Mutational analysis of a minibinder against Caldimicrobium 8-oxo-dGTP diphosphatase

The target is 8-oxo-dGTP diphosphatase from Caldimicrobium, or possibly one domain of it. Its site lies where a helix meets several strands, forming a hydrophobic patch with a polar rim. All structures and binding effects described here, however plausible, are computed predictions and have not been measured.

Target sequence: MKKWTVVAGLIEKDGRILLVKRPKEKIDGGKWEFPGGKVEPGESLFSALKRELKEELGIEVLSAKPYLSTHGKAKDIEFELHLFRVESFLGEPKPLEAESSSFFTLDEALSLPLCEADEKLLKMLR

Starting 68-residue minibinder: LSKEQIERIILILERLISEATAQIVENEMIIEDPNVSKSVKKYAKLMKGFYQEQKAYYKRQKDKLKAQ

The predicted pose of the binder on its target:
């Protein structure tokens, strides 16, 4: 069983949450998720969060705090997903890798086709 | 940037360094507590590492500003 550590950012604006839509050609394509990605070997969770959000959204994270975590499983992969509240950043988020991005209310987000682990996290926010 | 603007940013960075340091200490206390479970200590170790790197990032930004 492969084990991954995944980091993601909770980015809020006016009570809405930023989600990104996975490209159609990838696993779970067309599903929505928190922006983030896999932690690389030897990388701290903060460095991974900064790197992933720069790559995916073009933003420079300045401060973030641990918030929620969940465990997930897909085929032969177990993973821990760590959600961080992004408290401040430079730049405007743009979907540089995802098909699209948007800010949703929690109710709107829960009506989307969601990746399983991200759905668990969104339900914890209620 | 003006000298006054740089000084203000440095003060903000010093506050952020102080806050990250407090979180590092708080997590170290959890790690060293003999009454805390292995799983809680594992999480505290991850969060200590998170704040250590965040603190290091702020120190690098501060050093860059002082070199201007």
């Amino acid at each position: 069983m492969k084990k991954w550590t995944v980091v993601a950012g909770l980015i809020e604006k006016d009570g809405r949450i930023l989600l990104v839509k996975r490209p159609k050609e990838k696993i779970d394509g067309g599903k929505w998720e928190f922006p983030g990605g896999k932690v690389e070997p030897g990388e701290s969770l903060f460095s991974a969060l900064k790197r992933e959000l720069k790559e995916e959204l073009g933003i420079e994270v300045l401060s973030a705090k641990p918030y929620l975590s969940t465990h997930g499983k897909a085929k032969d992969i177990e993973f821990e997903l760590h959600l961080f509240r992004v408290e401040s950043f430079l730049g405007e988020p743009k979907p540089l890798e995802a098909e699209s991005s948007s800010f949703f209310t929690l109710d709107e987000a829960l009506s989307l086709p969601l990746c399983e682990a991200d759905e668990k996290l969104l339900k914890m926010l209620r | 940037l003006s000298k006054e603007q740089i000084e203000r940013i440095i003060l903000i960075l010093e506050r952020l360094i102080s806050e990250a340091t407090a979180q590092i200490v708080e997590n170290e206390m959890i790690i060293e507590d003999p009454n805390v479970s292995k799983s809680v200590k594992k999480y505290a170790k991850l969060m200590k590492g998170f704040y250590q790197e965040q603190k290091a990032y702020y120190k690098r930004q501060k050093d860059k500003l002082k070199a201007q």

The binder initially engages through its second helix. Its Phe50 sits among target Leu45, Phe46, Ala64 and Phe84, its Met47 and Tyr51 cover target Pro66, and its Tyr43 rests against target His82. Binder Glu53, Gln54 and Tyr57 surround target Phe46, while binder Lys42 forms a salt bridge with target Glu80. Each variant is made from, and compared with, the best binder so far, called the reference.

The variant p.Tyr57Phe/p.Gln61Arg scores above the starting design and becomes the reference. Without its hydroxyl, binder residue 57 loses a hydrogen bond to target Glu60 and contact with Lys50, but stays against Phe46 and Leu62. Binder Arg61 grazes target Leu62, where glutamine had no lasting contact, and binder Arg60 now lies near the like charge of target Lys50. These contacts do not readily explain the gain, and neither mutation can be credited alone.

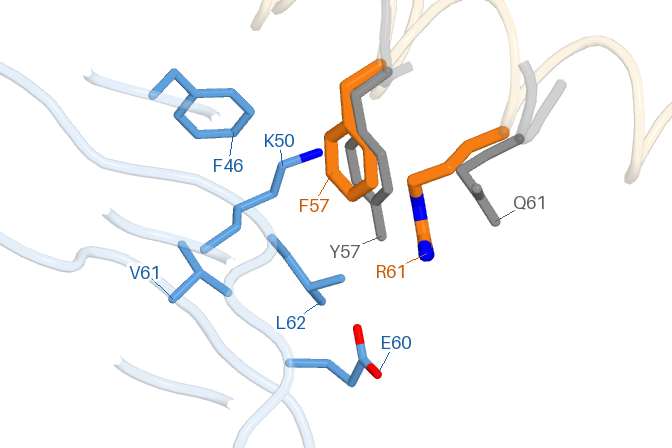
Binder p.Tyr57Phe/p.Gln61Arg, with old side chains in gray, new ones in orange, and target Phe46, Lys50, Glu60 and Leu62 in blue. Each close-up shows one of several predicted models, with close polar atoms joined by dashes; only those that persist from model to model count as bonds in the text.

With p.Gln54Tyr, the binder scores far below the reference. Its Gln54 lies against target Phe46 and hydrogen-bonds to the backbone of Ala64, whereas the variant cannot be placed reliably. In this setting, a rigid ring may be too bulky to replace the flexible amide.

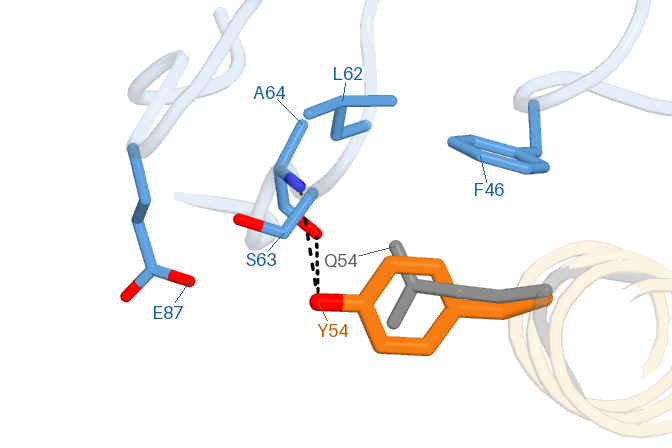
Binder p.Gln54Tyr beside target Phe46, Ser63 and Ala64.

The pair p.Leu46Glu/p.Tyr58Leu scores far below the reference. Both original residues make only marginal contacts, binder Leu46 with target Leu45 and His82, and binder Tyr58 with target Leu62 and Ser63. No dependable binding mode emerges afterward. A carboxylate beside the hydrophobic patch could be costly, although its effect cannot be separated from loss of the ring.

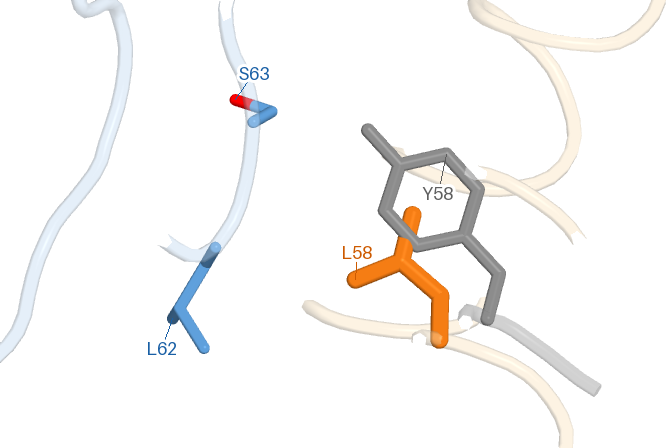
Binder p.Tyr58Leu near target Leu62 and Ser63.

Next, p.Met47Lys/p.Glu53Asp scores far below the reference. Binder Met47 normally covers target Pro66 and binder Glu53 leans on target Phe46, but the variant's placement is uncertain. Setting a charge against the nonpolar proline is one possible cause, and shortening the acid is another.

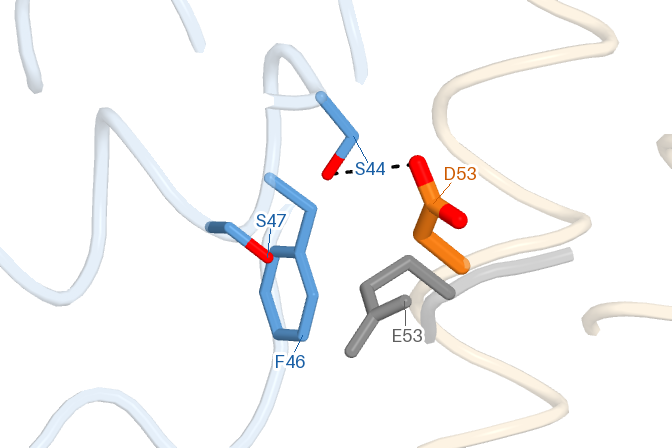
Binder p.Glu53Asp with target Ser44, Phe46 and Ser47.

The triple variant p.Lys42Asn/p.Phe50Gln/p.Arg61Tyr scores far below the reference and yields no trustworthy complex. In the reference, binder Lys42 and Arg61 only brush target Glu80 and Leu62, respectively, while binder Phe50 nestles among target Leu45, Phe46, Ala64, Lys65, Pro66 and Phe84. A polar amide in that pocket is the likeliest problem, though it is not tested alone.

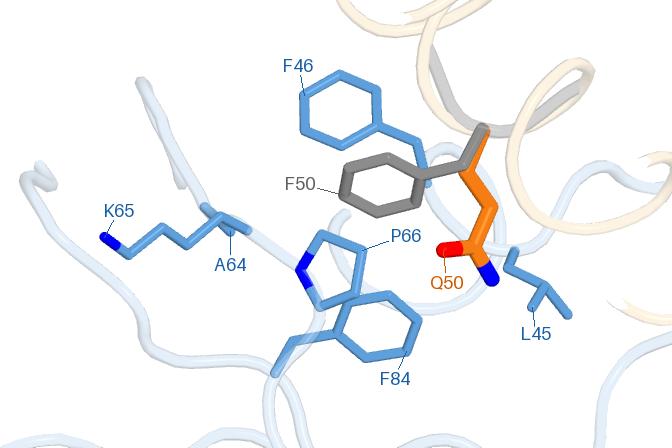
Binder p.Phe50Gln, overlaid on the earlier pose, among target Leu45, Phe46, Pro66 and Phe84.

On its own, p.Phe50His scores far below the reference. The extensive pocket contacts of binder Phe50 give way to an uncertain arrangement. Histidine keeps a flat aromatic ring but is smaller and more polar, which suggests that aromaticity alone is insufficient.

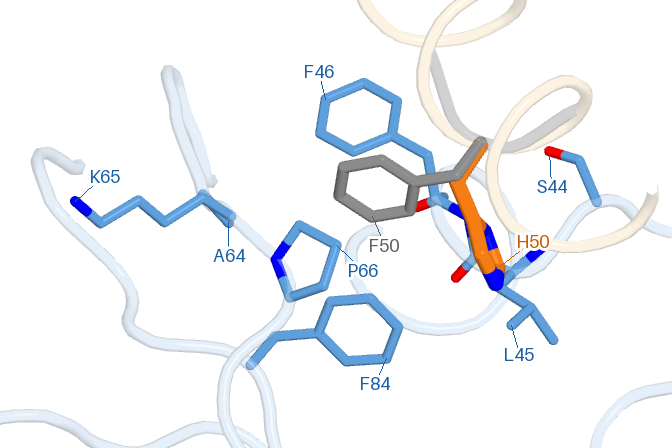
Binder p.Phe50His, overlaid on the earlier pose, with target Leu45, Phe46 and Phe84.

The mutation p.Lys42His scores far above the reference and is carried forward. Where binder Lys42 had come to touch target Glu80 only lightly, histidine rests against it and forms a hydrogen bond. Farther along the helix, binder Tyr58 settles against target Ser63, and binder Arg61 lies along target Leu62 and hydrogen-bonds to its backbone. The shorter, less flexible donor may help seat the helix at both ends.

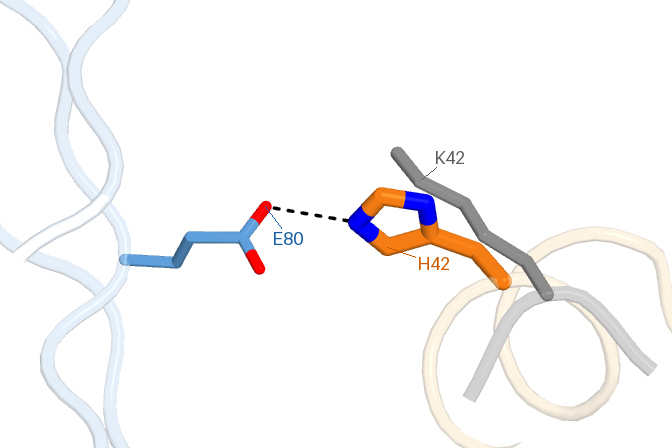
Binder p.Lys42His next to target Glu80.

Introducing p.Phe50Val gives a variant that scores far below the new reference and has no well-defined position on the target. Valine is hydrophobic, but probably too short to span the pocket from target Leu45 to Pro66 as phenylalanine does. Its branched beta carbon is also less suited to a helix.

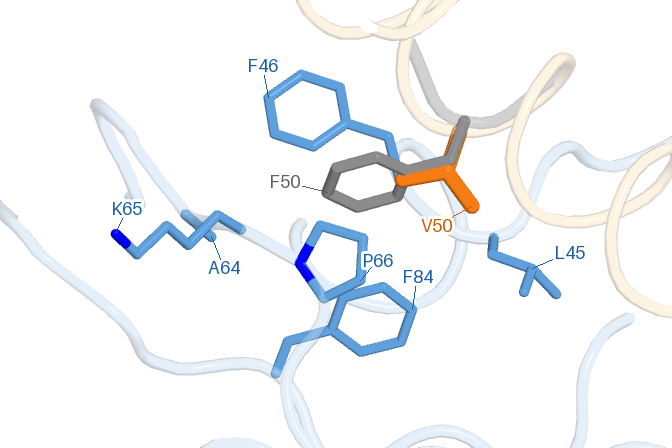
Binder p.Phe50Val, superimposed on the earlier pose, among target Leu45, Phe46, Pro66 and Phe84.

The variant p.Phe57Leu scores far below the reference. Binder Phe57 bridges target Phe46 and Leu62, and with leucine the complex is no longer predicted with confidence. Both tyrosine and phenylalanine reach these two residues, so a broad ring seems to matter beyond simple hydrophobicity.

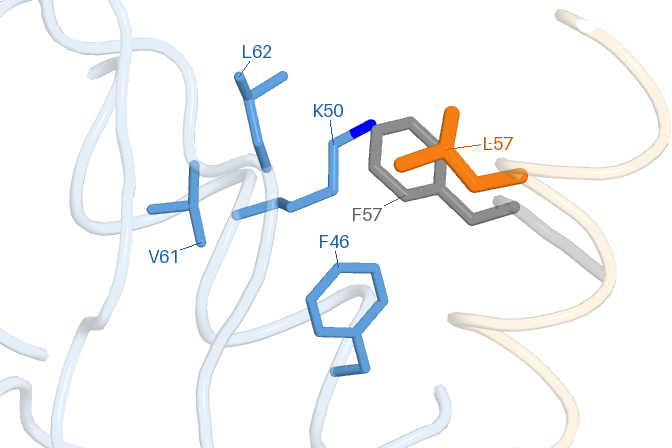
Binder p.Phe57Leu beside target Phe46, Lys50 and Leu62.

With p.Phe50Tyr, the design scores far below the reference. The ring still meets target Leu45, Phe46, Pro66 and Phe84, but trades its packing against Ala64 and Lys65 for a hydrogen bond to the Ala64 backbone. Meanwhile, binder Arg61 loses its hydrogen bond to target Leu62. The new bond may not repay the cost of stripping water from the hydroxyl and making room for it.

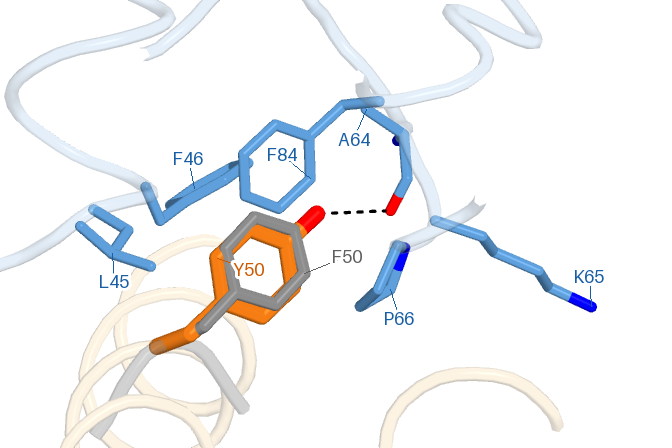
Binder p.Phe50Tyr with target Leu45, Phe46, Ala64 and Phe84.

Another single mutation, p.Phe50Leu, scores far below the reference. No reliable contacts can be assigned in place of those of binder Phe50. Because leucine is nonpolar and favors helices, the result points to the pocket needing the size and flat shape of the phenyl ring.

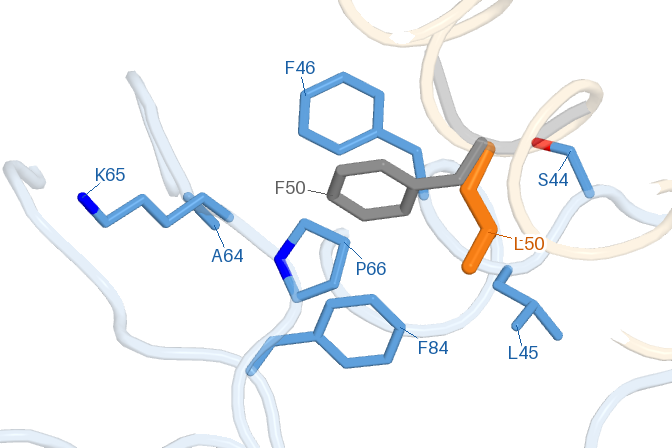
Binder p.Phe50Leu, overlaid on the earlier pose, near target Leu45, Phe46 and Phe84.

In the first helix, p.Leu16Lys scores above the reference and is retained. Binder Leu16 only skims target Ser63, whereas lysine reaches target Glu87 and forms a salt bridge. A long, positively charged side chain appears to suit this acidic spot on the rim, giving the first helix its own attachment.

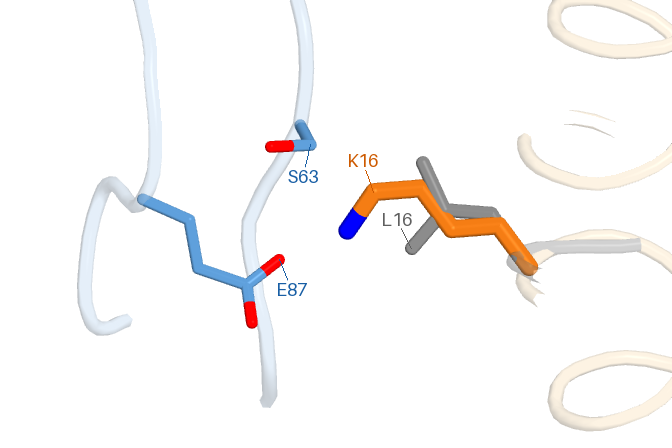
Binder p.Leu16Lys with target Ser63 and Glu87.

The combination p.Phe50Tyr/p.Phe57Trp/p.Arg61Met scores far below the reference, and its docking is unresolved. It alters the binder's pocket residue, enlarges the ring over target Phe46 and Leu62, and removes the side chain that hydrogen-bonds to the target Leu62 backbone. Given its earlier result, tyrosine could account for the loss, so little can be concluded about the other two mutations.

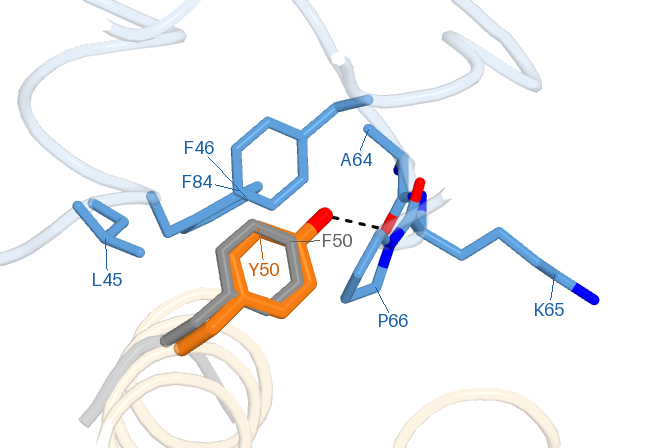
Binder p.Phe50Tyr among target Leu45, Phe46, Pro66 and Phe84.

Together, p.Glu53Asp/p.Gln54Tyr/p.Tyr58Leu score above the reference, and all three are kept. Binder Asp53 preserves the glutamate's contacts with target Ser44 and Phe46 and adds hydrogen bonds to Ser44 and Ser47. Binder Tyr54 gives up the hydrogen bond to target Ala64 and lies against Phe46 and Ser63. Binder residue 58, now leucine, leaves target Ser63 and only grazes Leu62.

Each of these mutations appeared earlier in a variant that scored far below its reference, p.Gln54Tyr by itself. The smaller binder Leu58 may make room for Tyr54, which takes over the contact with target Ser63. However, the binder has also acquired His42 and Lys16 since then, so the source of the reversal is not isolated.

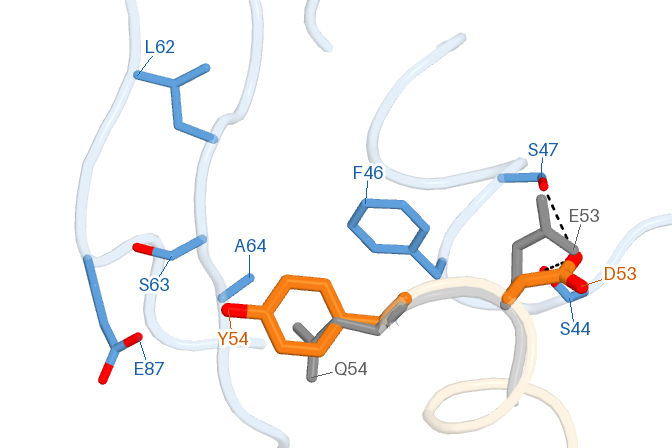
Binder p.Glu53Asp/p.Gln54Tyr beside target Ser44, Phe46, Ser47 and Ser63.

Against this reference, p.Tyr43Asn/p.Asp53Ser scores far below. Binder residue 43 loses its contact with target His82, and binder residue 53 loses target Ser44, Phe46 and Ser47. Neither replacement finds a steady partner, and the binder sits differently. The smaller side chains may lack the reach to hold the original orientation, though their effects cannot be separated.

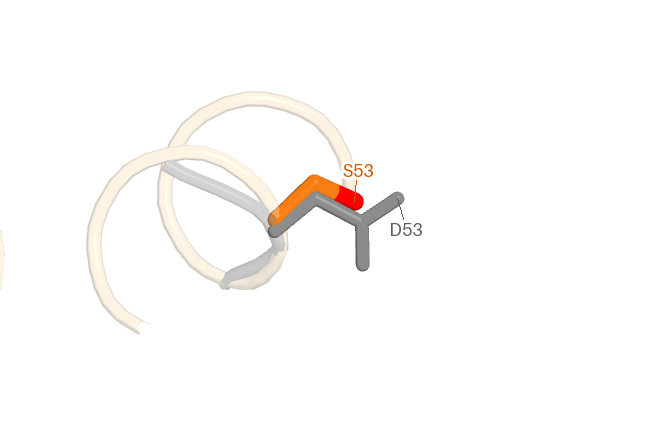
Binder p.Asp53Ser, with the old binder overlaid on the new pose and no target residue close enough to draw.

The variant p.Lys16Arg/p.Phe50Ala/p.Arg61Ala scores far below the reference. The salt bridge to target Glu87, the pocket contacts and the hydrogen bond to target Leu62 all disappear. The binder adopts another orientation, in which none of the new residues touches the target consistently. Emptying the pocket probably contributes, as other small residues at binder position 50 suggest.

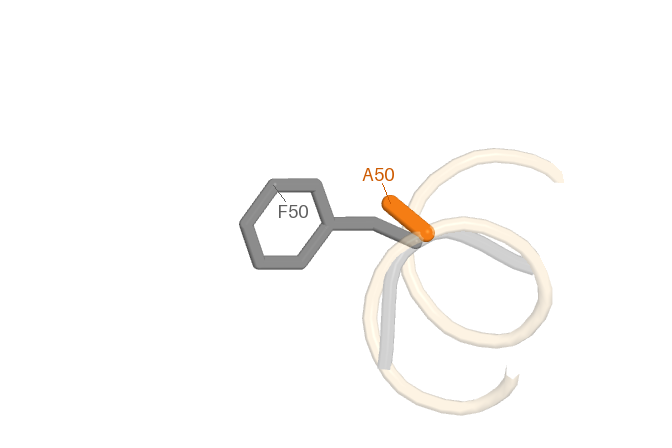
Binder p.Phe50Ala, with the old binder superimposed on the new pose and no target residue within drawing range.

A binder carrying p.Phe50Gly scores far below the reference and cannot be positioned with confidence. Glycine offers nothing to replace the ring among target Leu45, Phe46, Ala64, Pro66 and Phe84, and its flexibility may also weaken the binder helix.

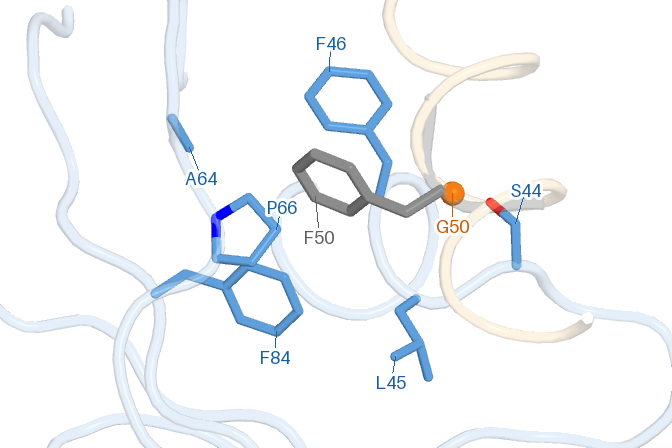
Binder p.Phe50Gly, overlaid on the earlier pose, with target Leu45, Phe46, Pro66 and Phe84.

The pair p.Tyr43Glu/p.Phe50Trp scores below the reference. Tryptophan keeps the pocket contacts and also reaches target Leu49 and Lys65, while binder Glu43 exchanges contact with target His82 for a position near the like charge of Glu80. A large, mostly nonpolar ring may explain why the loss is milder than in other variants at binder position 50. The loss itself could reflect charge repulsion, crowding in the pocket or both.

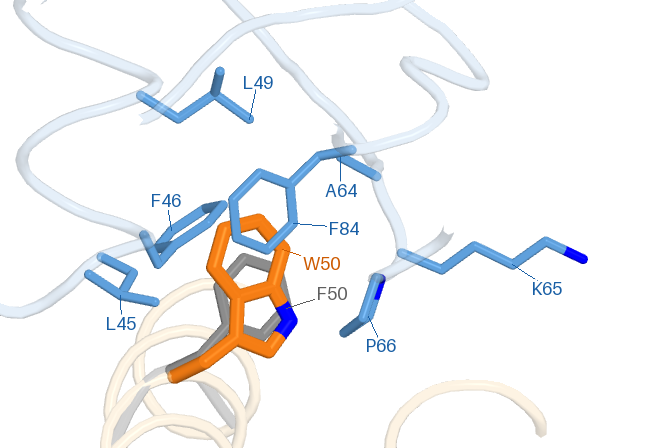
Binder p.Phe50Trp among target Leu45, Phe46, Leu49, Lys65 and Phe84.

With p.Lys16Leu/p.Phe50Tyr/p.Leu58Phe, the binder scores far below the reference. Its residue 16 loses target Ser63 and Glu87, its Tyr50 again hydrogen-bonds to the target Ala64 backbone, and its Asp53 slips off target Phe46. In exchange, binder Phe58 lies against target Leu62 and Ser63, and binder Tyr54 gains contact with target Ala64, including a backbone hydrogen bond. These additions apparently cannot offset leucine at binder position 16 and tyrosine at 50, each disfavored in an earlier single comparison.

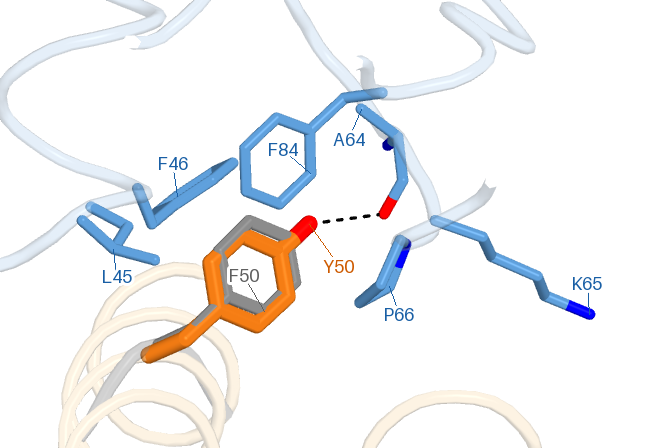
Binder p.Phe50Tyr beside target Phe46, Ala64, Pro66 and Phe84.

The best design overall is p.Leu16Lys/p.Lys42His/p.Glu53Asp/p.Gln54Tyr/p.Tyr57Phe/p.Tyr58Leu/p.Gln61Arg. It scores far above the starting design, and its interface is predicted with confidence.

Final sequence: LSKEQIERIILILERKISEATAQIVENEMIIEDPNVSKSVKHYAKLMKGFYQDYKAFLKRRKDKLKAQ

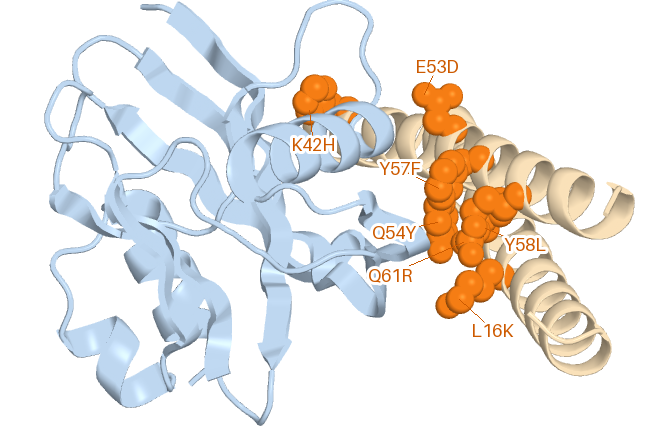
The final complex, with the target in pale blue, the binder in pale orange and side chains that differ from the start as orange spheres.

For this target, the predictions favor a helix that places Phe50 in the pocket formed by target Leu45, Phe46, Ala64, Pro66 and Phe84, and a second ring, Phe57, across target Phe46 and Leu62. Binder Tyr43, Leu46, Met47 and Tyr51 extend the largely nonpolar cover, although none is tested alone. At the rim, single mutations support binder His42 as a hydrogen-bond partner for target Glu80 and binder Lys16 as a countercharge to target Glu87. Other features are favored only in combinations: binder Arg61 at the target Leu62 backbone, binder Asp53 at target Ser44 and Ser47, and binder Tyr54 alongside the smaller Leu58.

The predictions disfavor smaller or more polar residues at binder position 50, including tyrosine, and leucine at 57. Less certainly, they argue against charges at binder positions 46 and 47 and an acid at 43. Added contacts alone do not ensure better predicted binding, and a mutation disfavored by itself may still suit the target once its neighbors change.